The surface this antibody covers on its target, a DUF1330 domain-containing protein from Actinomycetes, has two parts: a helical face and the strands beside it. Both mix hydrophobic side chains with polar and charged ones. The binder is an Fv, made of paired heavy-chain and light-chain variable domains.

Target sequence: MTVQTVQLCVLLWARPGAAEALVAYEDKVLALLGEHGGRLVQRARADGADGRPDEIQLIEFASQEGYEGYMADPRRTALAGERDAAIARTDLYPVELAK

Starting design: VH: QVQLVQSGAEVKKPGASVKVSCKAFGYTFIAYQMHWVRQAPGQGLEWVGWIDPMTGETRYAQKFQGRVTMTRDTSISTAYMELSRLRSDDTAVYYCARGDYALRYALDSWGQGTMVTVSS VL: DIQMTQSPSSVSASVGDRVTIACQASQYINNRLNWYQQRPGKAPQLLIYKASNLYSGVPSRFSGSGSGTDFTLTINSLQPEDFATYYCQQVYSIPSTFGGGTKLEIK

Predicted structure:
């Protein structure tokens, strides 16, 4: 049985005045990735201009089970209030990471 | 085992609203998109929209914009679709279906469908 | 919106036959195409994603091919349980759209 990797792009928009809060929240939840077979491939800070995101992340999980475990992690879900206060919009979609 | 269980059939008059529920079992509800697809009797499939259960964000097909509202309650792993100002051509079976990011948005699990009949 | 045109609209075939179903997109969709099977009175079930990838648990007699605008679903050695309607779906742009369906009838 071949375990399929999960490769994701995450686009994040901060609420007005909440760019630092977005970073702080993301620092906490991204630290959990390793326990779920995930890794942060790249994290890019952006300027949010013209409807563009404030942060772009490329994340890889070794398995679907790891991805689901991360999403359901009580330490992550307990921070939902902090997320909602800092982040206005999240787009999450699959990618194929190229060399 | 992944399962999506929808609320029962509805009979409505033109101008009314309907709200269909879809309860998810056997997977992490907030980790997948929830899509709504309808099928008029004897017809093909029509995409209505989706909701991201983690954030509550939605996308609707343009023809439903302004008449459809998709919501969810993460505490009971349930998604909802409400369609207002019903007309006879809204008569259809409404399906919820799970959108899997790893499968490039393929709808890999479907509810049993909810028949909504709009008649005068 | 991207229109998806399926052909034929219906086909009759015998158990053991090879059947092909075509799906054409009105514009380029890369490989962002899924195939579904819908048996009478049932919800659709995923068969193929990303044009050619067989979904888990789907029999190997099903295969998909194509990219760009022209796609094909093939059923090798048709079985009685394959009597159903088949739909393609593009997931390249919003709104996602489905083909009109192909009804497969077994003689």
């Amino acid at each position: 049985m071949t375990v399929q990797t999960v490769q994701l792009c995450v686009l994040l928009w901060a609420r007005p005045g909440a760019a630092e809060a977005l970073v702080a929240y993301e620092d906490k939840v991204l630290a959990l990735l390793g326990e779920h077979g995930g890794r942060l491939v790249q994290r890019a800070r952006a300027d949010g201009a013209d409807g563009r995101p404030d942060e772009i992340q490329l994340i890889e999980f070794a398995s679907q089970e790891g991805y689901e475990g991360y999403m359901a992690d009580p330490r992550r879900t307990a921070l939902a209030g902090e997320r909602d206060a800092a982040i206005a919009r999240t787009d999450l979609y699959p990618v194929e990471l190229a060399k | 085992q992944v399962q999506l269980v929808q609320s029962g059939a509805e009979v409505k008059k033109p101008g009314a609203s309907v709200k269909v529920s879809c309860k998810a079992f056997g997977y992490t509800f907030i980790a997948y998109q929830m899509h709504w697809v309808r099928q008029a009797p004897g017809q093909g499939l029509e995409w209505v929209g989706w909701i991201d259960p983690m954030t509550g964000e939605t996308r609707y097909a343009q023809k439903f914009q302004g008449r459809v509202t998709m919501t969810r309650d993460t505490s009971i792993s349930t998604a909802y679709m409400e369609l207002s100002r019903l007309r006879s051509d809204d008569t259809a079976v409404y399906y919820c279906a799970r959108g899997d990011y790893a499968l490039r948005y393929a709808l890999d699990s479907w509810g049993q469908g909810t028949m909504v009949t709009v008649s005068s | 919106d991207i229109q998806m045109t399926q052909s034929p609209s219906s086909v009759s075939a015998s158990v053991g036959d090879r059947v092909t179903i075509a799906c054409q997109a009105s514009q380029y969709i890369n490989n962002r195409l899924n195939w579904y099977q819908q048996r009478p009175g049932k919800a659709p079930q995923l068969l193929i994603y990303k044009a050619s990838n067989l979904y888990s648990g789907v029999p190997s007699r099903f295969s998909g091919s194509g990219s760009g605008t022209d796609f094909t679903l093939t059923i090798n050695s048709l079985q009685p349980e394959d009597f159903a309607t088949y739909y393609c779906q593009q997931v390249y742009s919003i709104p996602s759209t489905f083909g009109g369906g192909t009804k497969l009838e077994i003689k």

Every structure and binding effect described here is computed, not measured. Residues are numbered sequentially along each chain, without a standard antibody scheme.

At the start, heavy-chain CDR-H1 lies against the target helix carrying Q64, Y67, E68, M71 and A72. CDR-H2 reaches target M71 and D91, while CDR-H3 covers the stretch from target L92 to E96. Each round mutates the incumbent, the best design so far, and is judged against it.

## Round 1: heavy-chain L103K

Is heavy-chain L103K worth making? Probably not; binding is predicted to fall sharply, and the starting design stays.

This CDR-H3 leucine has no lasting contact with the target, yet the lysine variant cannot be placed reliably. The contacts do not explain the loss. One possibility is that leucine supports the loop's shape in a way that a charged side chain cannot.

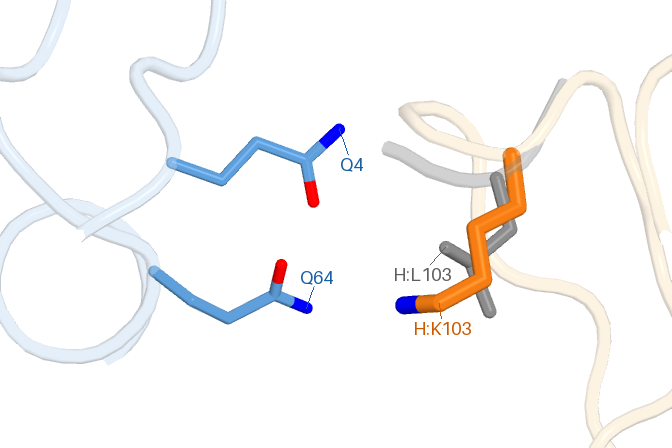
Heavy-chain L103K is laid onto the earlier pose near target Q4 and Q64, with the old side chain gray, the new one orange and target residues blue. Dashes in these pictures mark polar contacts in a single prediction; the text counts only contacts that most of the models share.

## Round 2: heavy-chain A31R

What does heavy-chain A31R do to the interaction? It is predicted to loosen it greatly, and is dropped.

In CDR-H1, the alanine rests against target Y67 and M71 and makes a backbone hydrogen bond to Y67. With arginine, no dependable binding arrangement emerges. A site that holds a methyl group so close to the helix probably lacks room for a long, charged side chain.

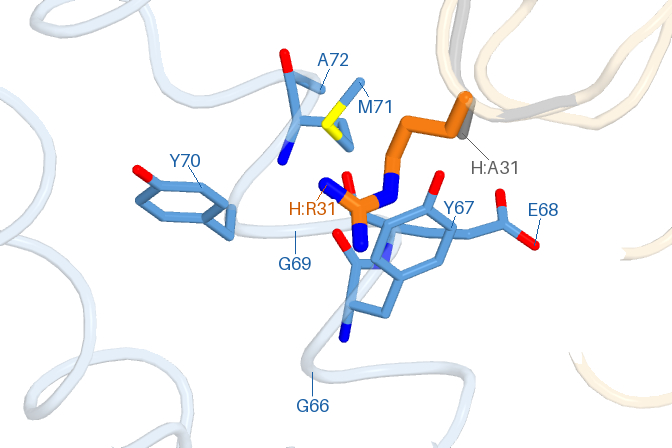
Heavy-chain A31R is laid onto the earlier pose beside target Y67, E68, M71 and A72.

## Round 3: heavy-chain R104F

Does heavy-chain R104F impair binding? No, predicted binding improves greatly, and this variant becomes the incumbent.

The CDR-H3 arginine lies against target P94 and E96, forming a salt bridge with E96. Phenylalanine gives up that bridge but covers P94, V95 and E96, while heavy-chain Y101 loses contact with P94. A flat, hydrophobic ring seems to gain more from this patch than a charge pair does.

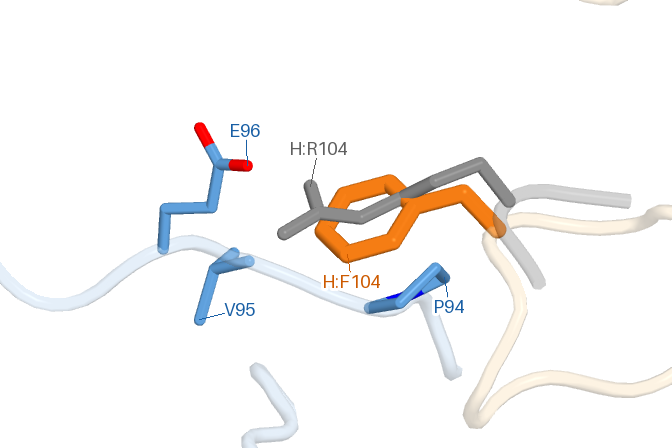
Heavy-chain R104F is shown with target P94, V95 and E96.

## Round 4: heavy-chain A31N

Is heavy-chain A31N positive, negative or null for affinity? Strongly negative, by prediction, so alanine stays.

Alanine's fit against target Y67 and M71 gives way to an uncertain placement of the antibody. Asparagine is neutral and much shorter than arginine, which suggests that even modest extra bulk is too much here.

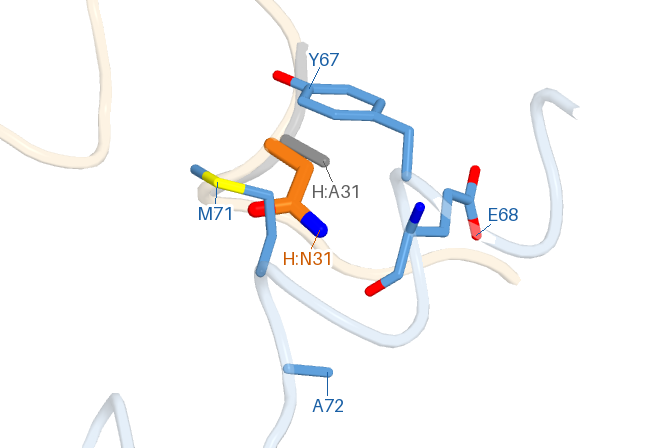
Heavy-chain A31N is laid onto the earlier pose beside target Y67, E68, M71 and A72.

## Round 5: heavy-chain Y32H

How does heavy-chain Y32H change affinity? It is expected to lower it, and the incumbent stands.

The CDR-H1 tyrosine hydrogen-bonds to target Q64 and E68. Histidine keeps the E68 bond and touches Q64 and Y67, but no longer bonds to Q64. Heavy-chain T28 shifts a hydrogen bond to the backbone of E68, and heavy-chain R98 gains a salt bridge to that glutamate. These changes apparently cannot replace tyrosine's longer reach.

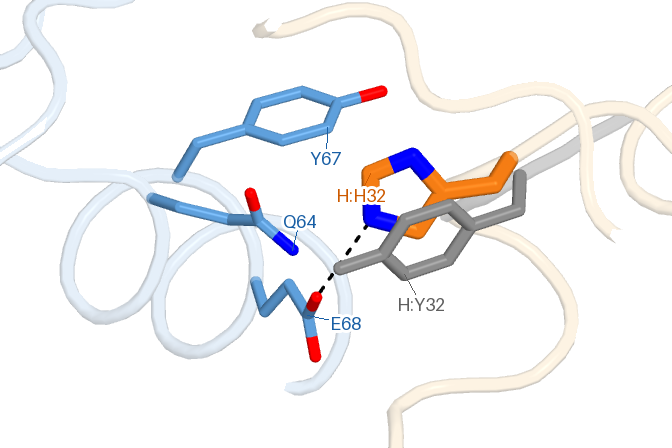
Heavy-chain Y32H is shown with target Q64, Y67 and E68.

## Round 6: heavy-chain D100N and Y105L

Are heavy-chain D100N and Y105L worth making together? Probably, yes. A gain in binding is predicted, and both CDR-H3 mutations are carried forward.

Aspartate's hydrogen bond to target Q64 becomes a faint contact with asparagine, while leucine keeps tyrosine's contact with target P94. Elsewhere, heavy-chain I30, A31 and Y101 gain packing against target M71, E68 and L8, respectively, and heavy-chain T28 and A31 each lose a hydrogen bond. Better packing may explain the gain, but neither mutation can be credited alone.

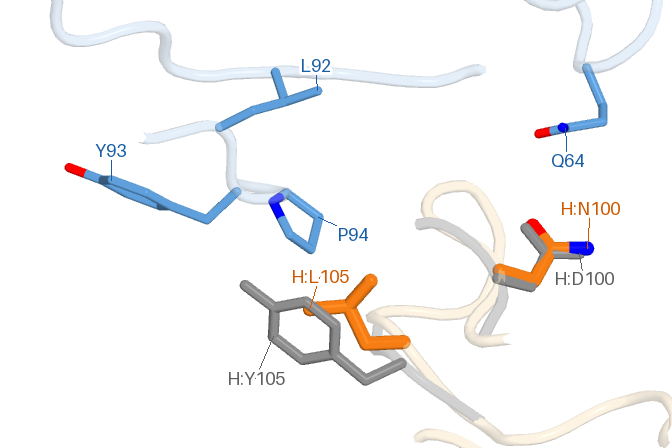
Heavy-chain D100N and Y105L are shown with target Q64, L92, Y93 and P94.

## Round 7: heavy-chain A102R

What does heavy-chain A102R do to the interaction? Nothing notable; predicted binding holds, and the incumbent stays.

The CDR-H3 alanine touches target Q64. Arginine extends to target Q4 and V6 and hydrogen-bonds to Q64 and the backbone of V3. Other contacts come and go, including the loss of a bond from light-chain Y49 to Q4. The new bonds may only repay the cost of ordering a flexible side chain.

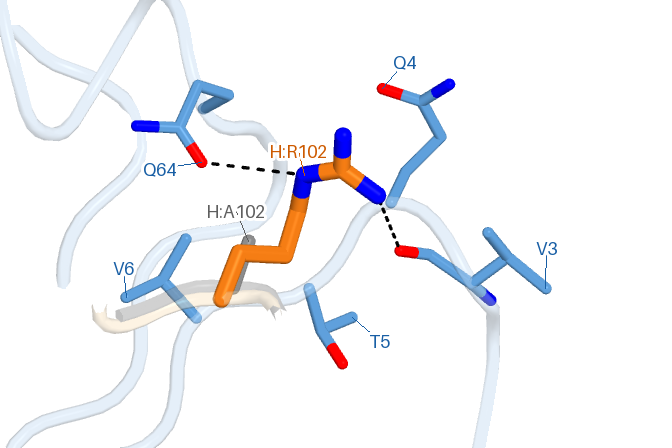
Heavy-chain A102R is shown with target V3, Q4, V6 and Q64.

## Round 8: heavy-chain I30D and R59K

Do heavy-chain I30D and R59K impair binding? No; predicted binding is about the same, and neither is kept.

In CDR-H1, aspartate only grazes target M71, where isoleucine makes fuller contact. In CDR-H2, lysine loses arginine's salt bridge to target D91 but also escapes the nearby positive charge of target R89. These effects may cancel, or both positions may contribute little.

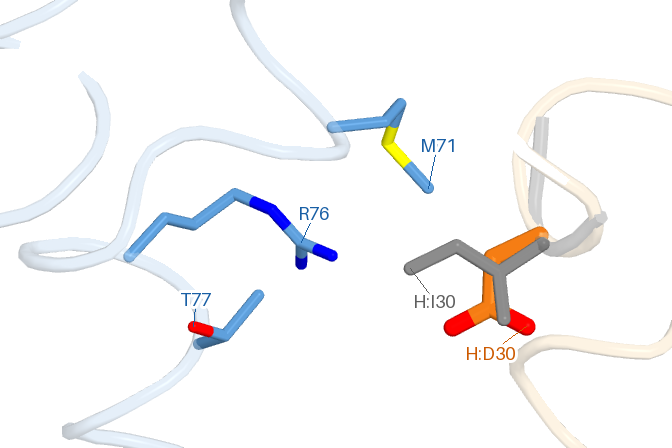
Heavy-chain I30D is shown with target M71, R76 and T77.

## Round 9: heavy-chain A31F

Is heavy-chain A31F positive, negative or null for affinity? The prediction is strongly negative, and the mutation is dropped.

Alanine now nestles against target Y67, E68 and M71, whereas phenylalanine yields no reliable complex. An aromatic ring often suits tyrosine and methionine neighbours, so the likely obstacle is space.

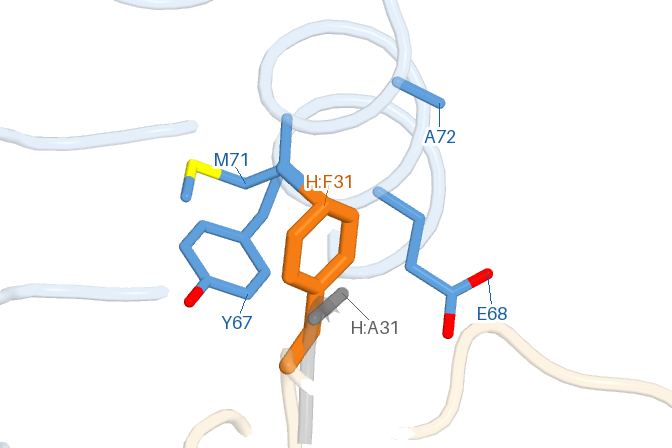
Heavy-chain A31F is shown with target Y67, E68, M71 and A72.

## Round 10: light-chain K50R

How does light-chain K50R change affinity? It is expected to leave it about unchanged, so lysine stays.

Both side chains form a salt bridge from CDR-L2 to target E96. Some heavy-chain contacts shift, but either positive group appears able to serve this glutamate.

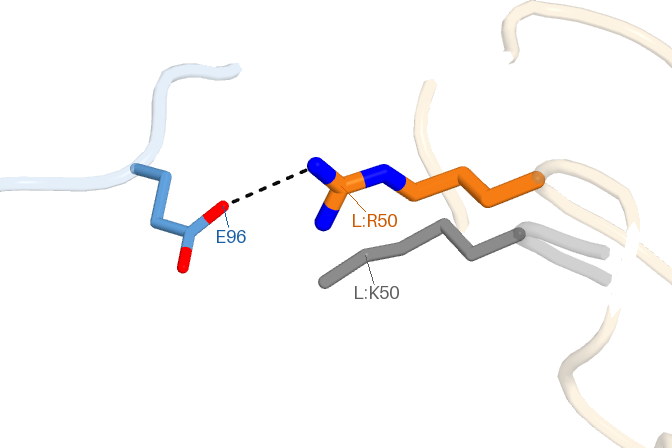
Light-chain K50R is shown with target E96.

## Round 11: heavy-chain I30L and A31L

Are heavy-chain I30L and A31L worth making together? Probably not; a steep fall in binding is predicted, and both are dropped.

The incumbent's isoleucine touches target M71, and its alanine meets Y67, E68 and M71. With two leucines, the antibody's placement becomes uncertain. Earlier rounds cast suspicion on A31L, although this pair alone cannot assign the blame.

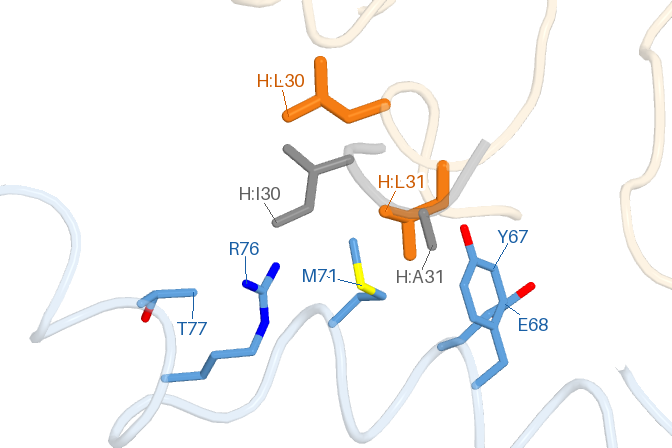
Heavy-chain I30L and A31L are shown with target Y67, E68, M71, R76 and T77.

## Round 12: heavy-chain T28F

What does heavy-chain T28F do to the interaction? It is predicted to loosen it severely, so threonine stays.

This CDR-H1 threonine sits against target E68 and A72. The phenylalanine variant gives no trustworthy structure to inspect, but a large ring plausibly crowds the helix, and it has no hydroxyl to offer E68.

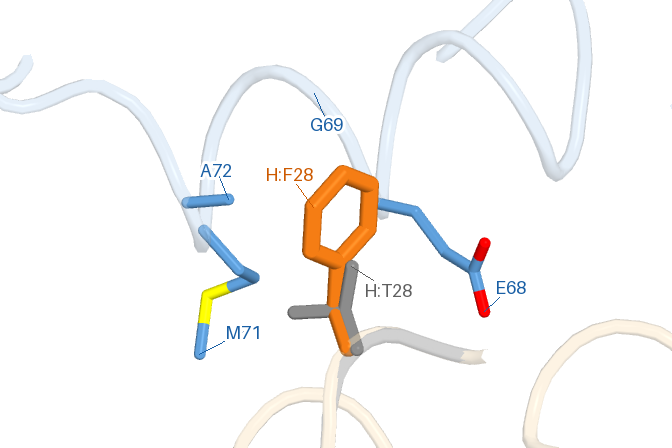
Heavy-chain T28F is laid onto the earlier pose near target E68, G69, M71 and A72.

## Round 13: heavy-chain I30L

Does heavy-chain I30L alone impair binding? No; predicted binding is left intact, and the incumbent is unchanged.

Leucine trades isoleucine's packing against target M71 for glancing contacts with M71, R76 and T77, while heavy-chain T28 regains a hydrogen bond to target E68. As in round 8, the position appears tolerant.

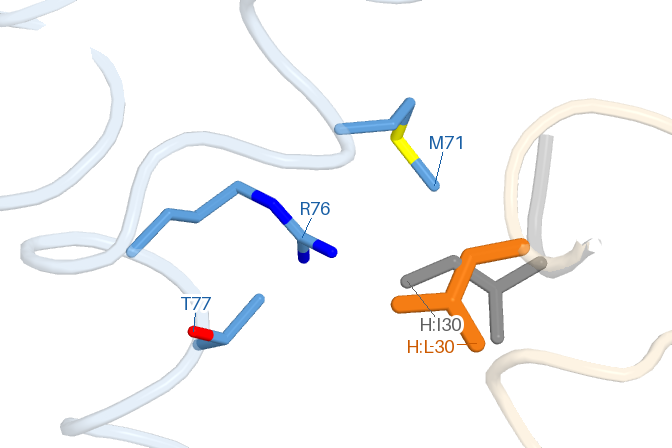
Heavy-chain I30L is shown with target M71, R76 and T77.

## Round 14: heavy-chain A31L

Is heavy-chain A31L alone positive, negative or null for affinity? Its computed effect is strongly negative, and alanine is retained.

No credible binding arrangement replaces alanine's fit against target Y67, E68 and M71. Together with round 13, this separates the pair from round 11: A31L is enough to produce the loss, probably through crowding.

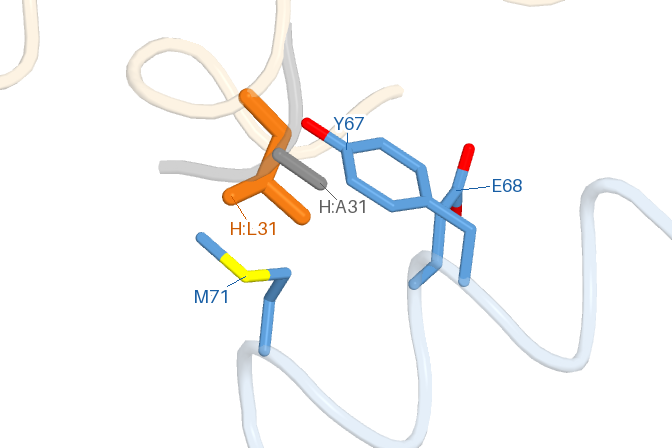
Heavy-chain A31L is shown with target Y67, E68 and M71.

## Round 15: heavy-chain M54D

How does heavy-chain M54D change affinity? It is predicted to raise it, and the variant becomes the incumbent.

The CDR-H2 methionine leans on target M71. Aspartate keeps that contact and adds salt bridges to target R76 and R83, plus a backbone hydrogen bond to R83. Heavy-chain T28, A31 and N100 also gain hydrogen bonds, though heavy-chain I30 leaves M71. Matching a negative charge to the paired arginines is the likely benefit.

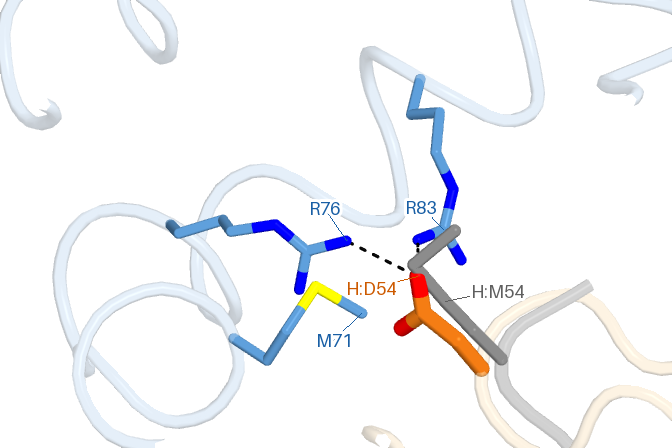
Heavy-chain M54D is shown with target M71, R76 and R83.

## Round 16: heavy-chain A31M

Is heavy-chain A31M worth making? Probably not; predicted binding drops sharply, and the incumbent stands.

Methionine still touches target E68 and M71, but loses alanine's packing and backbone hydrogen bond with Y67. Nearby, heavy-chain T28 loses its hydrogen bonds and packing with E68. Even a flexible side chain seems to push CDR-H1 away from the helix.

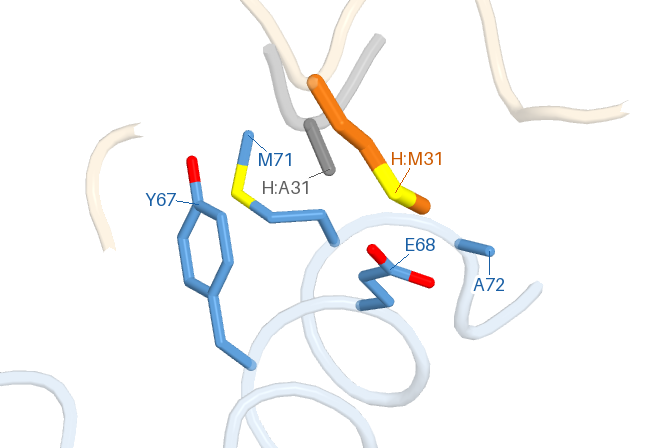
Heavy-chain A31M is shown with target Y67, E68, M71 and A72.

## Round 17: heavy-chain A102Q

What does heavy-chain A102Q do to the interaction? Nothing notable is predicted, and the mutation is not kept.

Alanine only brushes target Q4, T5, V6 and Q64. Glutamine settles against Q4, V6 and Q64 and hydrogen-bonds to the backbone of Q4, but heavy-chain N100 loses its bond to Q64. The trade appears roughly even.

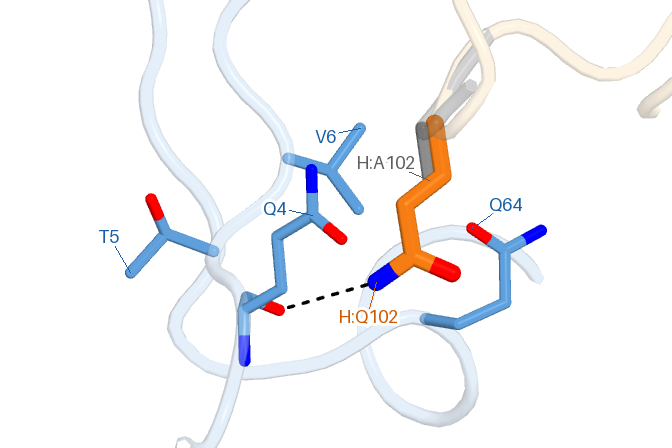
Heavy-chain A102Q is shown with target Q4, T5, V6 and Q64.

## Round 18: heavy-chain A102R and F104R

Do heavy-chain A102R and F104R impair binding? Yes, binding is predicted to weaken, and neither is kept.

Heavy-chain R102 again reaches target V3, Q4, V6 and Q64, while heavy-chain N100 loses its bond to Q64. Heavy-chain R104 touches target P94 and bonds to the backbone of V95, but lacks phenylalanine's packing against V95 and E96. Rounds 3 and 7 point to the missing ring as the likelier cause.

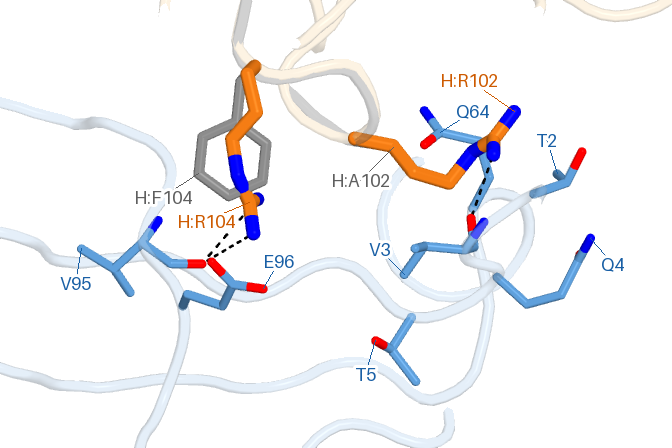
Heavy-chain A102R and F104R are shown with target V3, Q4, Q64, V95 and E96.

## The best design

The incumbent from round 15 ranks highest, with predicted binding far better than the start and a confidently modelled interface. It carries heavy-chain M54D, D100N, R104F and Y105L.

Final sequence: VH: QVQLVQSGAEVKKPGASVKVSCKAFGYTFIAYQMHWVRQAPGQGLEWVGWIDPDTGETRYAQKFQGRVTMTRDTSISTAYMELSRLRSDDTAVYYCARGNYALFLALDSWGQGTMVTVSS VL: DIQMTQSPSSVSASVGDRVTIACQASQYINNRLNWYQQRPGKAPQLLIYKASNLYSGVPSRFSGSGSGTDFTLTINSLQPEDFATYYCQQVYSIPSTFGGGTKLEIK

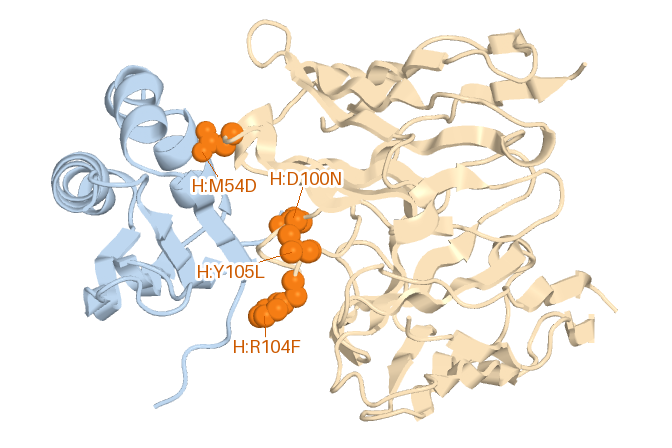
The whole final complex is shown with the target pale blue, the binder pale orange and the side chains that differ from the start as orange spheres.

## What this target wants

Against the target helix, the predictions favor a close-fitting CDR-H1: a small, polar heavy-chain T28 beside E68, a tiny heavy-chain A31 against Y67 and M71, and heavy-chain Y32 bonding to both Q64 and E68. In CDR-H2, they favor an acidic heavy-chain D54 facing target R76 and R83.

Along the strands, they favor hydrophobic cover, with aromatic heavy-chain Y101 and F104 around target P94. Heavy-chain N100 and L105 are supported only as a pair. Light-chain Y49 bonds to target Q4, and either lysine or arginine at light-chain position 50 pairs with target E96.

The predictions argue against enlarging heavy-chain A31, placing a bulky ring at heavy-chain position 28, shortening heavy-chain Y32 to histidine, or putting positive charge at heavy-chain positions 103 and 104. Heavy-chain positions 30 and 102 accept varied side chains, but extra contacts there bring no predicted gain in binding.